Shaping a minibinder against a fungal ferric reductase domain

The target is a ferric reductase NAD binding domain-containing protein from the fungal order Hypocreales, and the sequence used here may be just one domain of it.

Target sequence: MFNGPYGTSVPVGEYEVVLMIASGFGIAAQLPYLKRLLHGYNSRRVRTRRIHLVWELKTLDLPVAIERLLNNALDDDTLDDGYVRTHASWMDPLLTTDKILQISVYAEHAKRDDKISPRANVIKGLPDWDTIVREEATGKYIKRVQEEAKAREDMVVTVSATSAIRADLRDIVQRHIANKVEMVELDYQPDE

Starting minibinder, 63 residues: MSEEEEDLKKFIEVFSELLDNPDLEDFTDEEIFERIKKFKGFKNKKYAEFLKRSLEEYREIYK

Computed backbone of the complex, before any changes:
Amino acid sequence: MFNGPYGTSVPVGEYEVVLMIASGFGIAAQLPYLKRLLHGYNSRRVRTRRIHLVWELKTLDLPVAIERLLNNALDDDTLDDGYVRTHASWMDPLLTTDKILQISVYAEHAKRDDKISPRANVIKGLPDWDTIVREEATGKYIKRVQEEAKAREDMVVTVSATSAIRADLRDIVQRHIANKVEMVELDYQPDE
Amino acid sequence: MSEEEEDLKKFIEVFSELLDNPDLEDFTDEEIFERIKKFKGFKNKKYAEFLKRSLEEYREIYK
Repeated sequence: MFNGPYGTSVPVGEYEVVLMIASGFGIAAQLPYLKRLLHGYNSRRVRTRRIHLVWELKTLDLPVAIERLLNNALDDDTLDDGYVRTHASWMDPLLTTDKILQISVYAEHAKRDDKISPRANVIKGLPDWDTIVREEATGKYIKRVQEEAKAREDMVVTVSATSAIRADLRDIVQRHIANKVEMVELDYQPDE
Repeated sequence: MSEEEEDLKKFIEVFSELLDNPDLEDFTDEEIFERIKKFKGFKNKKYAEFLKRSLEEYREIYK
């Protein structure tokens, strides 16, 4: 018996690393989670310390509207206010927050070298999902006190992408079960 | 430009208008579905329900 108005929300804020994978229309499923995470990070309500949004397109011809949305998300990736209140950030660059959001847009048939933001990557070609997942799962992009091995990185991969991408990711993520990598296929999936 | 790429660009325009619409909570699931059903990725009405909920949650954060 189902009687909720919608499916259960994914608890993305309980993971240190959130890898958001979208192809085409799949971006619509990721943006609300992204904005929720950034708000939660700015409010100290989440464990998340790294968000990587990977969006695959056939061509790089982004409408002004999505550029605005992505740049607003990048602008929301701000410092912890508590840290700034005790010191002037101009005196010590280490008082500014490290940014937690990275955006990578892969366009198989890129027509021009457009930039969304200095912090967004635009890459011609197809994503190497195995390398992307492996680098995130092994903590390459998170600075961690190396006391340990005991403190293992928790990672979730949220997916709204074609069936081919989802199949590849299922195989790849299964190889990383020992690294606490979980995969969630969101309620919306593009057909192609 | 393929038809799929043109559809995606048009969808992103509609999606952005919905994100920016101050009256979003006044839209019914039917009204959202009518706006998106023409796009290949949104033929199923339950995706309109998902999108509406996601947009509402997004707006709650930024009120």

The site on the target is largely nonpolar, formed by helical residues F25, A28, L31, P32, A65, I66 and L69 and by W55 on a strand. Around it lie the charged K35, R36, K58, D61 and R68 and a loop running from D187 to D191. The binder meets this surface with its first and third helices.

All structures here are predictions, and every effect on binding is computed from them, not measured. Each trial modifies the best design so far, called the reference, which is initially the starting design. Substitutions always name binder residues and carry forward only when the variant becomes the reference.

The first trial, S16D/S54I/E57Y, is predicted to bind worse. Binder S16 sits against target A65, S54 only grazes target P32, and E57 has no consistent partner. The variant cannot be placed reliably, so its contacts are unknown. An aspartate against a nonpolar surface could be costly, but the three changes cannot be separated.

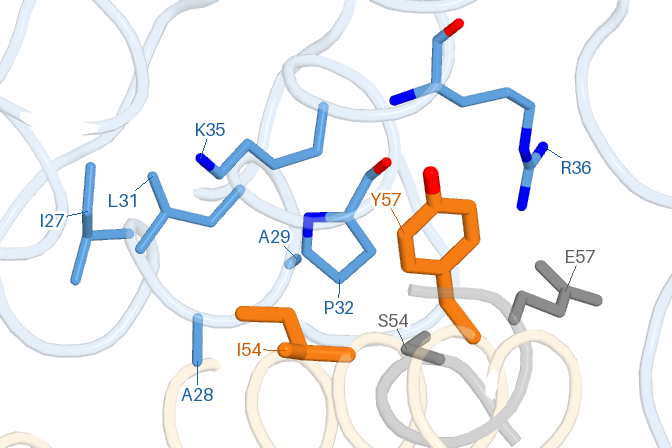
E57Y and S54I laid onto the earlier pose near target L31, P32 and K35, with old side chains gray, new ones orange and target residues blue. Each close-up shows one of several predicted models, with close polar atoms joined by dashes; the discussion ignores those that don't recur across predictions.

D20Y/R53F is predicted to destabilize the complex severely. Binder D20 forms a salt bridge with target R68, while R53 has no stable contact at this stage. Trading both charges for aromatic rings leaves no convincing pose, and either ring could be responsible.

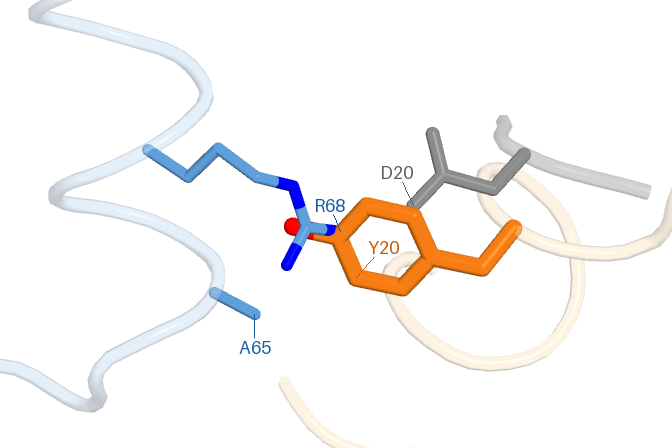
D20Y laid onto the earlier pose, with target A65 and R68.

For E5Y/F15M/F50H, the predicted effect is strongly negative. Binder E5 merely brushes target K58 and T59, but F15 lies on target A28, L31 and L69, and F50 on target D187 and Y188. No dependable complex emerges. Swapping two interface phenylalanines for a flexible methionine and a smaller, polar histidine plausibly removes too much packing.

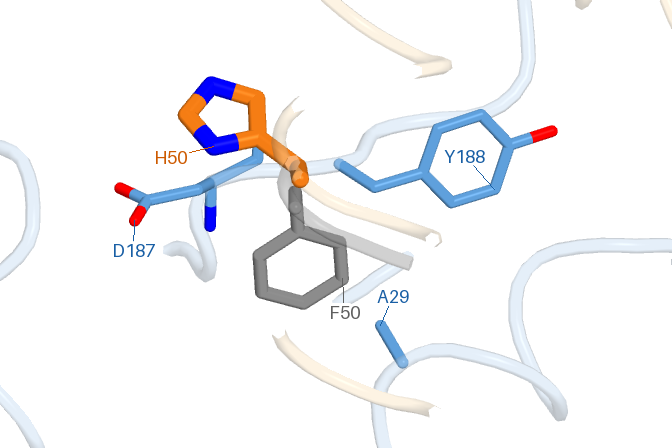
F50H, with target D187 and Y188.

D20S/N21D/Y62L is predicted to bind better and becomes the reference. Serine at 20 gives up the salt bridge and only skims target R68, so that ion pair is evidently dispensable. Loop position 21 holds no lasting contact before or after, and leucine at 62 rests on target K35 as tyrosine did. These contacts do not explain the gain.

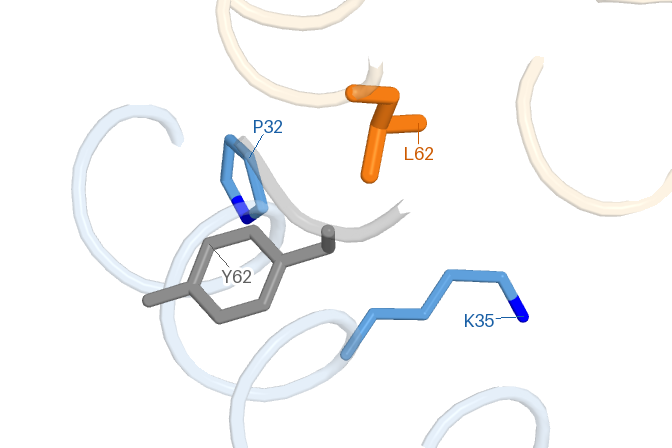
Y62L, with the old binder laid onto the new pose beside target P32 and K35.

The next trial, S16K, is predicted to weaken binding greatly. In the reference, binder S16 lies against target R68 and L69, and with lysine there the model finds no trustworthy arrangement. A long, positive side chain probably lacks room and may be repelled by the arginine. Together with the variant containing S16D, this suggests a position suited to small, uncharged residues.

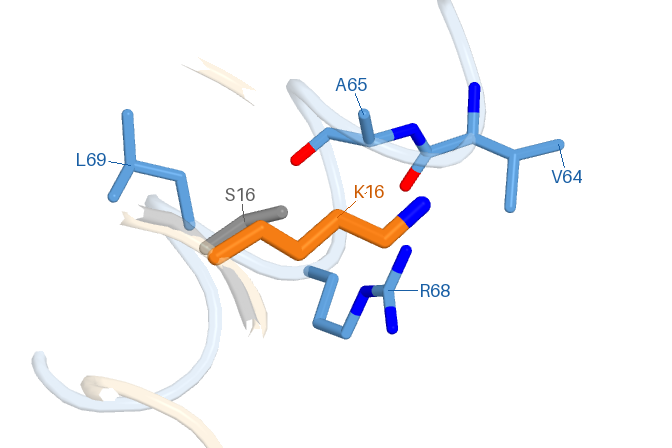
S16K laid onto the earlier pose, with target A65, R68 and L69.

F11L/K46M/F50I is predicted to bind far more weakly. Binder F11 covers target F25 and A28, K46 leans on target P190, and F50 now nestles among target F25, Y188, Q189 and P190. The replacements are all hydrophobic, yet the binding mode becomes uncertain. Flat rings may fit around target F25 in a way that branched side chains cannot.

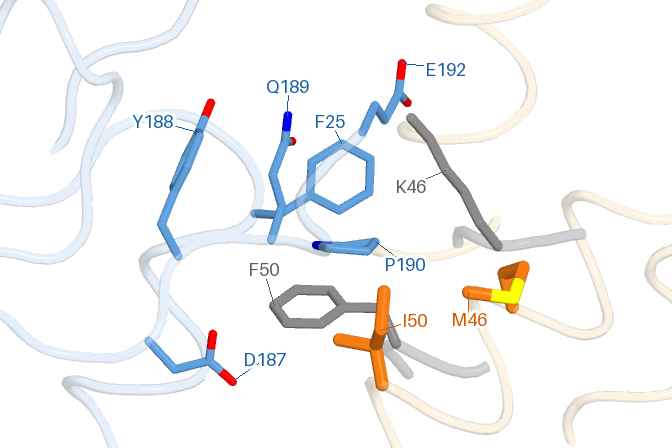
F50I and K46M laid onto the earlier pose, with target F25, Y188, Q189 and P190.

With K9E/E17N/K46M, the predicted effect is sharply negative. Binder K9 touches target D61 and L62 and forms a salt bridge with the aspartate, whereas E17 hardly reaches target R68. The variant has no reliable placement. Charge reversal opposite D61 is an obvious suspect, though K46M, which alters the contact with target P190, was also in the previous trial.

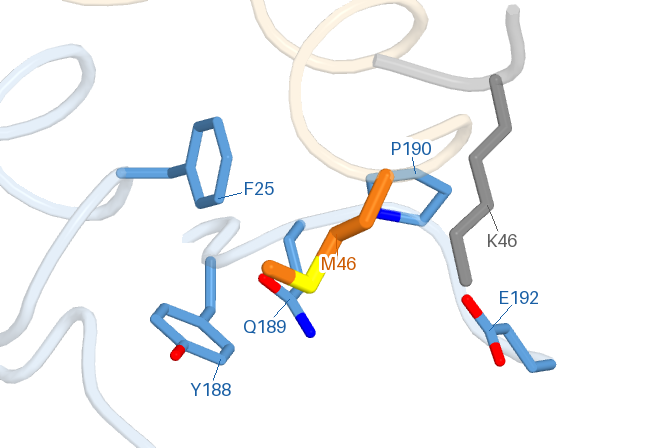
K46M laid onto the earlier pose, with target Y188, Q189 and P190.

F50I/R53Y is predicted to bind much worse. Binder R53 has by now acquired a salt bridge with target D187, which tyrosine cannot make, and isoleucine removes the neighboring ring at 50. Both grips on the same target loop change together, which may be why no clear pose survives.

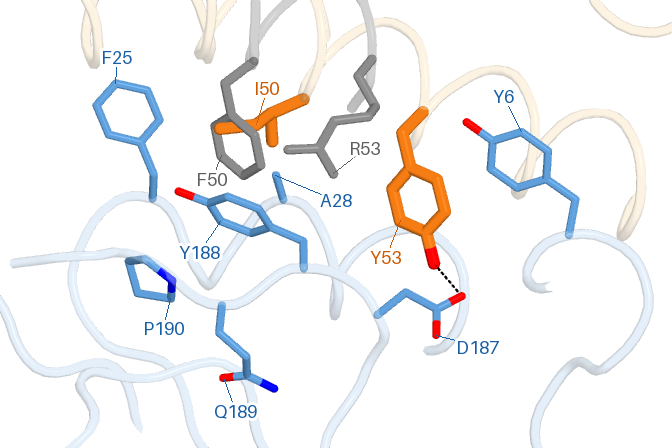
F50I and R53Y, with target F25, D187, Y188 and P190.

Y58F is predicted to leave binding about the same, and the reference stays. Either ring at binder position 58 lies on target L31 and P32, although in the variant binder F15 loses touch with target L69. The hydroxyl appears to contribute little.

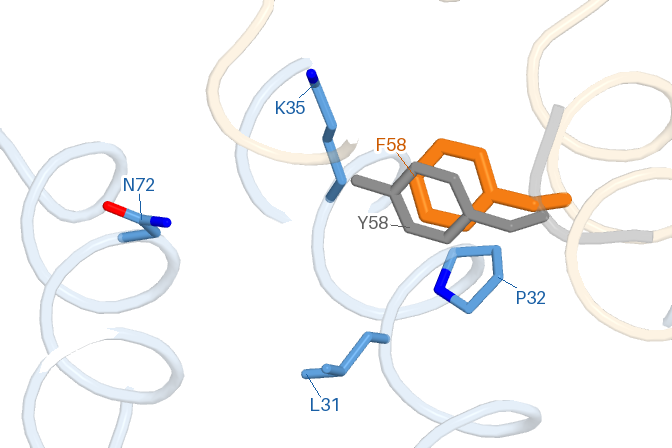
Y58F, with target L31, P32 and K35.

I12V is predicted to strengthen binding, and it is carried forward. Isoleucine contacts target W55, A65 and I66; valine keeps W55 and I66 but meets P63 in place of A65. Elsewhere, binder F50 picks up target D187 and F15 lets go of target L69. Removing one carbon while keeping a branched, nonpolar side chain may let the helix seat more comfortably.

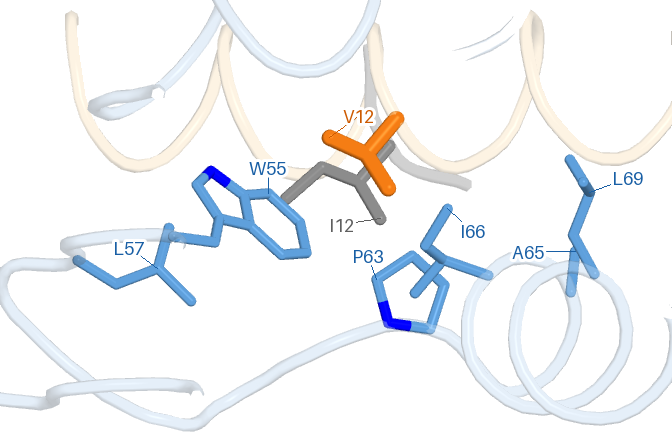
I12V, with target W55, P63, A65 and I66.

S16A/L19I is predicted to stabilize the complex and gives the next reference. Binder S16 touches target A65, I66 and L69 at this point, and alanine retains A65 and I66. Isoleucine at 19 keeps the leucine's contact with target L69 and adds L31. Alanine favors a helix and spares a hydroxyl from partial burial, while isoleucine spans more of the nonpolar patch, so either or both could help.

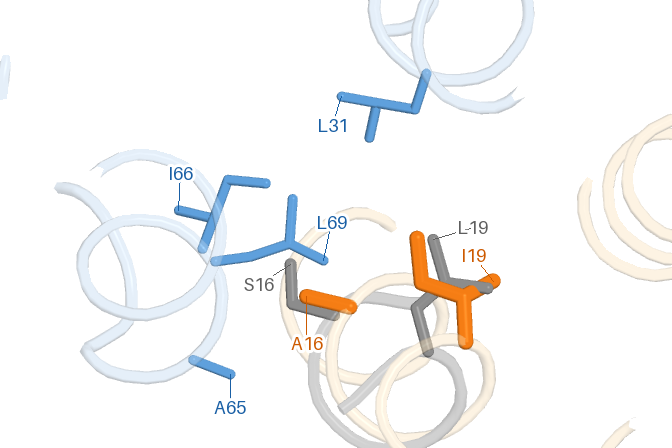
S16A and L19I, with target L31, A65, I66 and L69.

F11Y/E57F/I61V is predicted to bind far worse. Tyrosine at 11 keeps target A28 but loses F25. Phenylalanine at 57 leaves an awkward like-charge pairing with target D187 for contacts with target Y6, P32 and Y33. Valine at 61 stays on target P32 and Y33 and touches R36, but lacks the earlier hydrogen bond to that residue involving the backbone. The pose shifts: binder V12 reaches target F25, L8 leaves target G24, and K9 loses its salt bridge to target D61. The new packing apparently cannot repay the disturbance along the first helix.

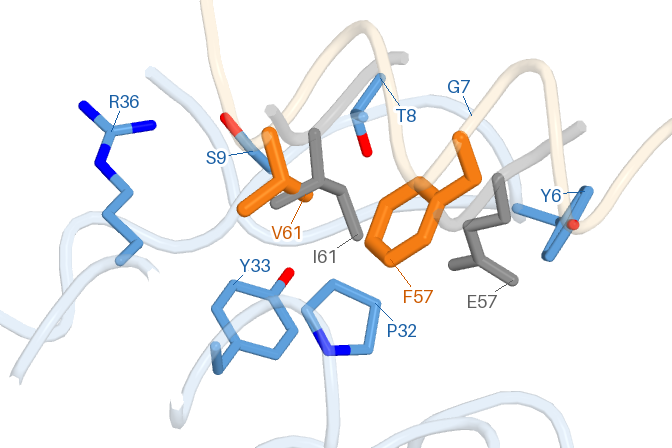
I61V and E57F, with target Y6, P32, Y33 and R36.

For E13P, the predicted effect is heavily negative. Binder E13 rests on target P63, whereas proline only just reaches target A65, and binder L62 also comes off target P32. Proline cannot donate a backbone hydrogen bond, so it probably distorts the first helix in the middle of its binding face.

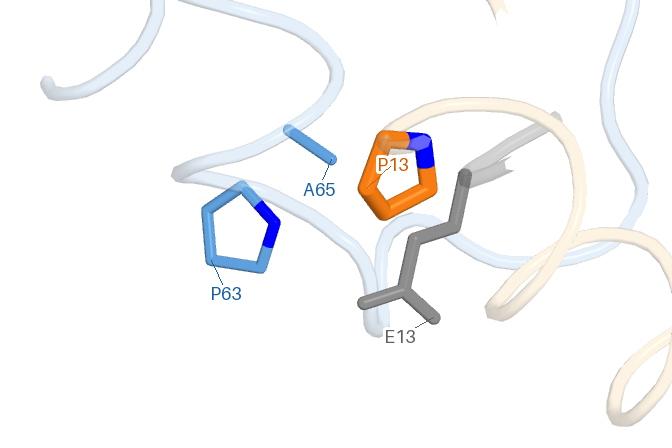
E13P, with target P63 and A65.

E13V/K46V/Y58W is predicted to destabilize the complex greatly. It changes the binder residues lying on target P63, on P190, and on L31 and P32, respectively, and the pose is left unresolved. Valine is a poor helix former and tryptophan may be too large where phenylalanine was tolerated, but neither idea is tested alone.

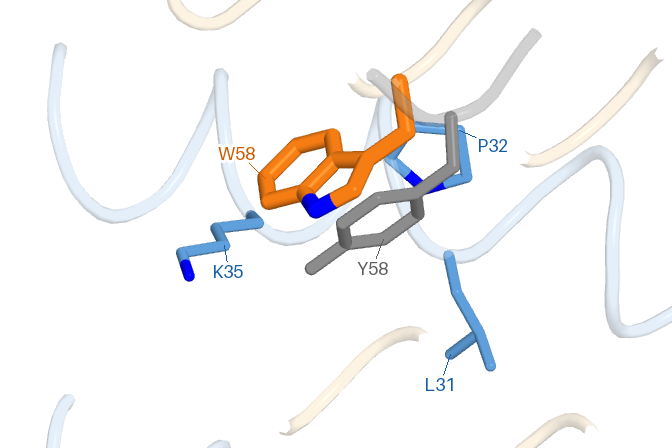
Y58W laid onto the earlier pose, with target L31, P32 and K35.

V12A/F50M/L62F is predicted to bind much more weakly, and no credible pose is found. Alanine may be too short to fill the space valine occupies among target W55, P63 and I66. Methionine removes the ring on the target's Y188 to P190 loop, and phenylalanine adds bulk where leucine fits against target P32, K35 and R36. Any of these could contribute.

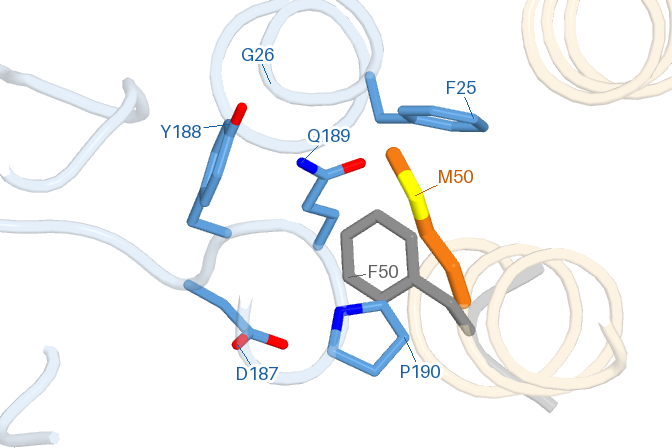
F50M laid onto the earlier pose, with target F25, Y188, Q189 and P190.

E57D/L62F is predicted to weaken binding substantially. Aspartate at 57 remains close to the like charge of target D187 but no longer packs against it. Phenylalanine at 62 keeps target K35 and loses P32 and R36. Binder Y58 and the backbone at I19 gain hydrogen bonds to target K35, while Y58 slips off target L31. These polar gains seem a poor exchange for the lost packing.

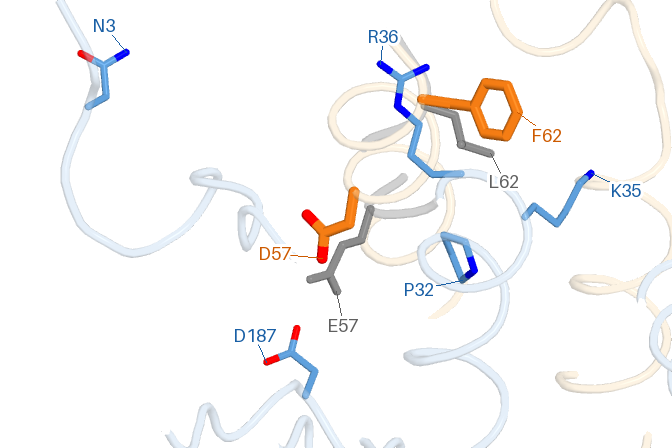
L62F and E57D, with target P32, K35, R36 and D187.

E5D/F15L/L62N has essentially no predicted effect and is not kept. Aspartate at 5 turns a packing contact with target K58 into a salt bridge, and leucine at 15 holds target A28 and L31 while adding L69. Asparagine at 62 trades the leucine's packing for a hydrogen bond to target H39. The binder shifts, bringing its E4 and D7 onto target F25 and its K9 onto target L62, but pulling V12 off target P63 and I66 and E13 off P63. Gains and losses appear to cancel.

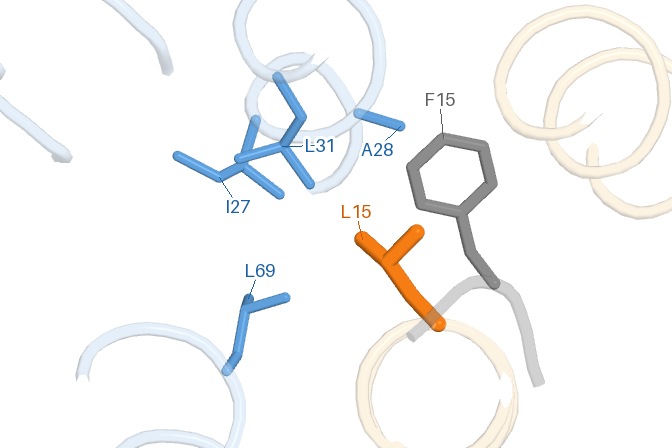
F15L, with target A28, L31 and L69.

E5Q is predicted to bind worse. Glutamine lies against target K58 just as glutamate did, but without the complementary charge. Binder A16 gains target L69, while I19 loses target L31, K46 loses target P190, and E57 moves away from target D187. Weaker attraction to the lysine is a reasonable inference, consistent with aspartate being tolerated, although the reference shows no salt bridge here.

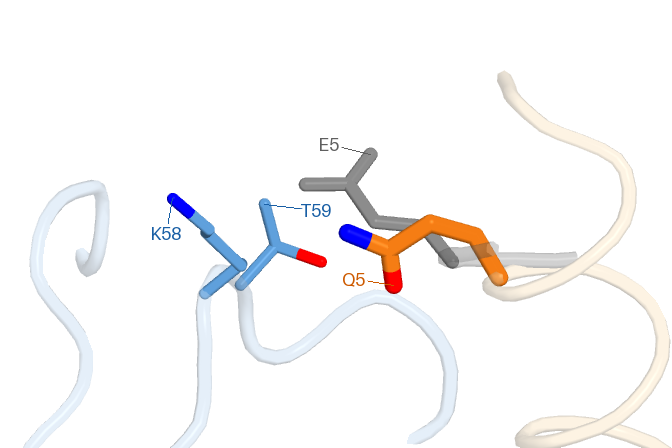
E5Q, with target K58 and T59.

The best design overall is the reference reached with S16A/L19I, which differs from the start by I12V/S16A/L19I/D20S/N21D/Y62L. It is predicted to bind far more tightly than the starting design, and its interface is modelled with confidence.

Final sequence: MSEEEEDLKKFVEVFAELISDPDLEDFTDEEIFERIKKFKGFKNKKYAEFLKRSLEEYREILK

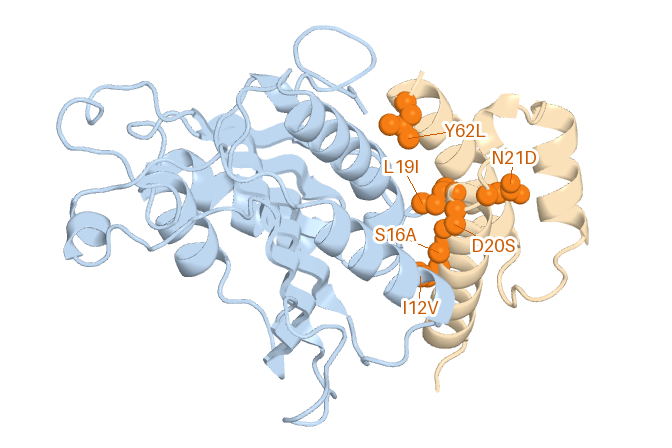
The whole final complex, with the target pale blue, the binder pale orange and side chains that differ from the start as orange spheres.

On the binder's first helix, the predictions favor a closely fitted nonpolar face. L8 and F11 cover target F25, valine at 12 sits among target W55, P63 and I66, and phenylalanine, or perhaps leucine, at 15 lies on target A28 and L31. Position 16 appears to need a small, uncharged residue against target A65 and I66, and isoleucine at 19 links target L31 and L69. At the rim, the models favor an acid at 5 near target K58 and a lysine at 9 opposite target D61, while the salt bridge from position 20 can be spared.

On the third helix, the favored arrangement puts K46, Y47 and F50 against the target loop around P190, with R53 paired to target D187. Tyrosine or phenylalanine at 58, isoleucine at 61 and leucine at 62 enclose target P32. Every variant that replaced binder K46 or F50 is predicted to bind far worse, though always alongside other substitutions. The clearest things to avoid are lysine at 16, proline at 13 and neutralizing position 5. With less certainty, the predictions also argue against charge reversal at 9 and added aromatic bulk at 57, 58 or 62.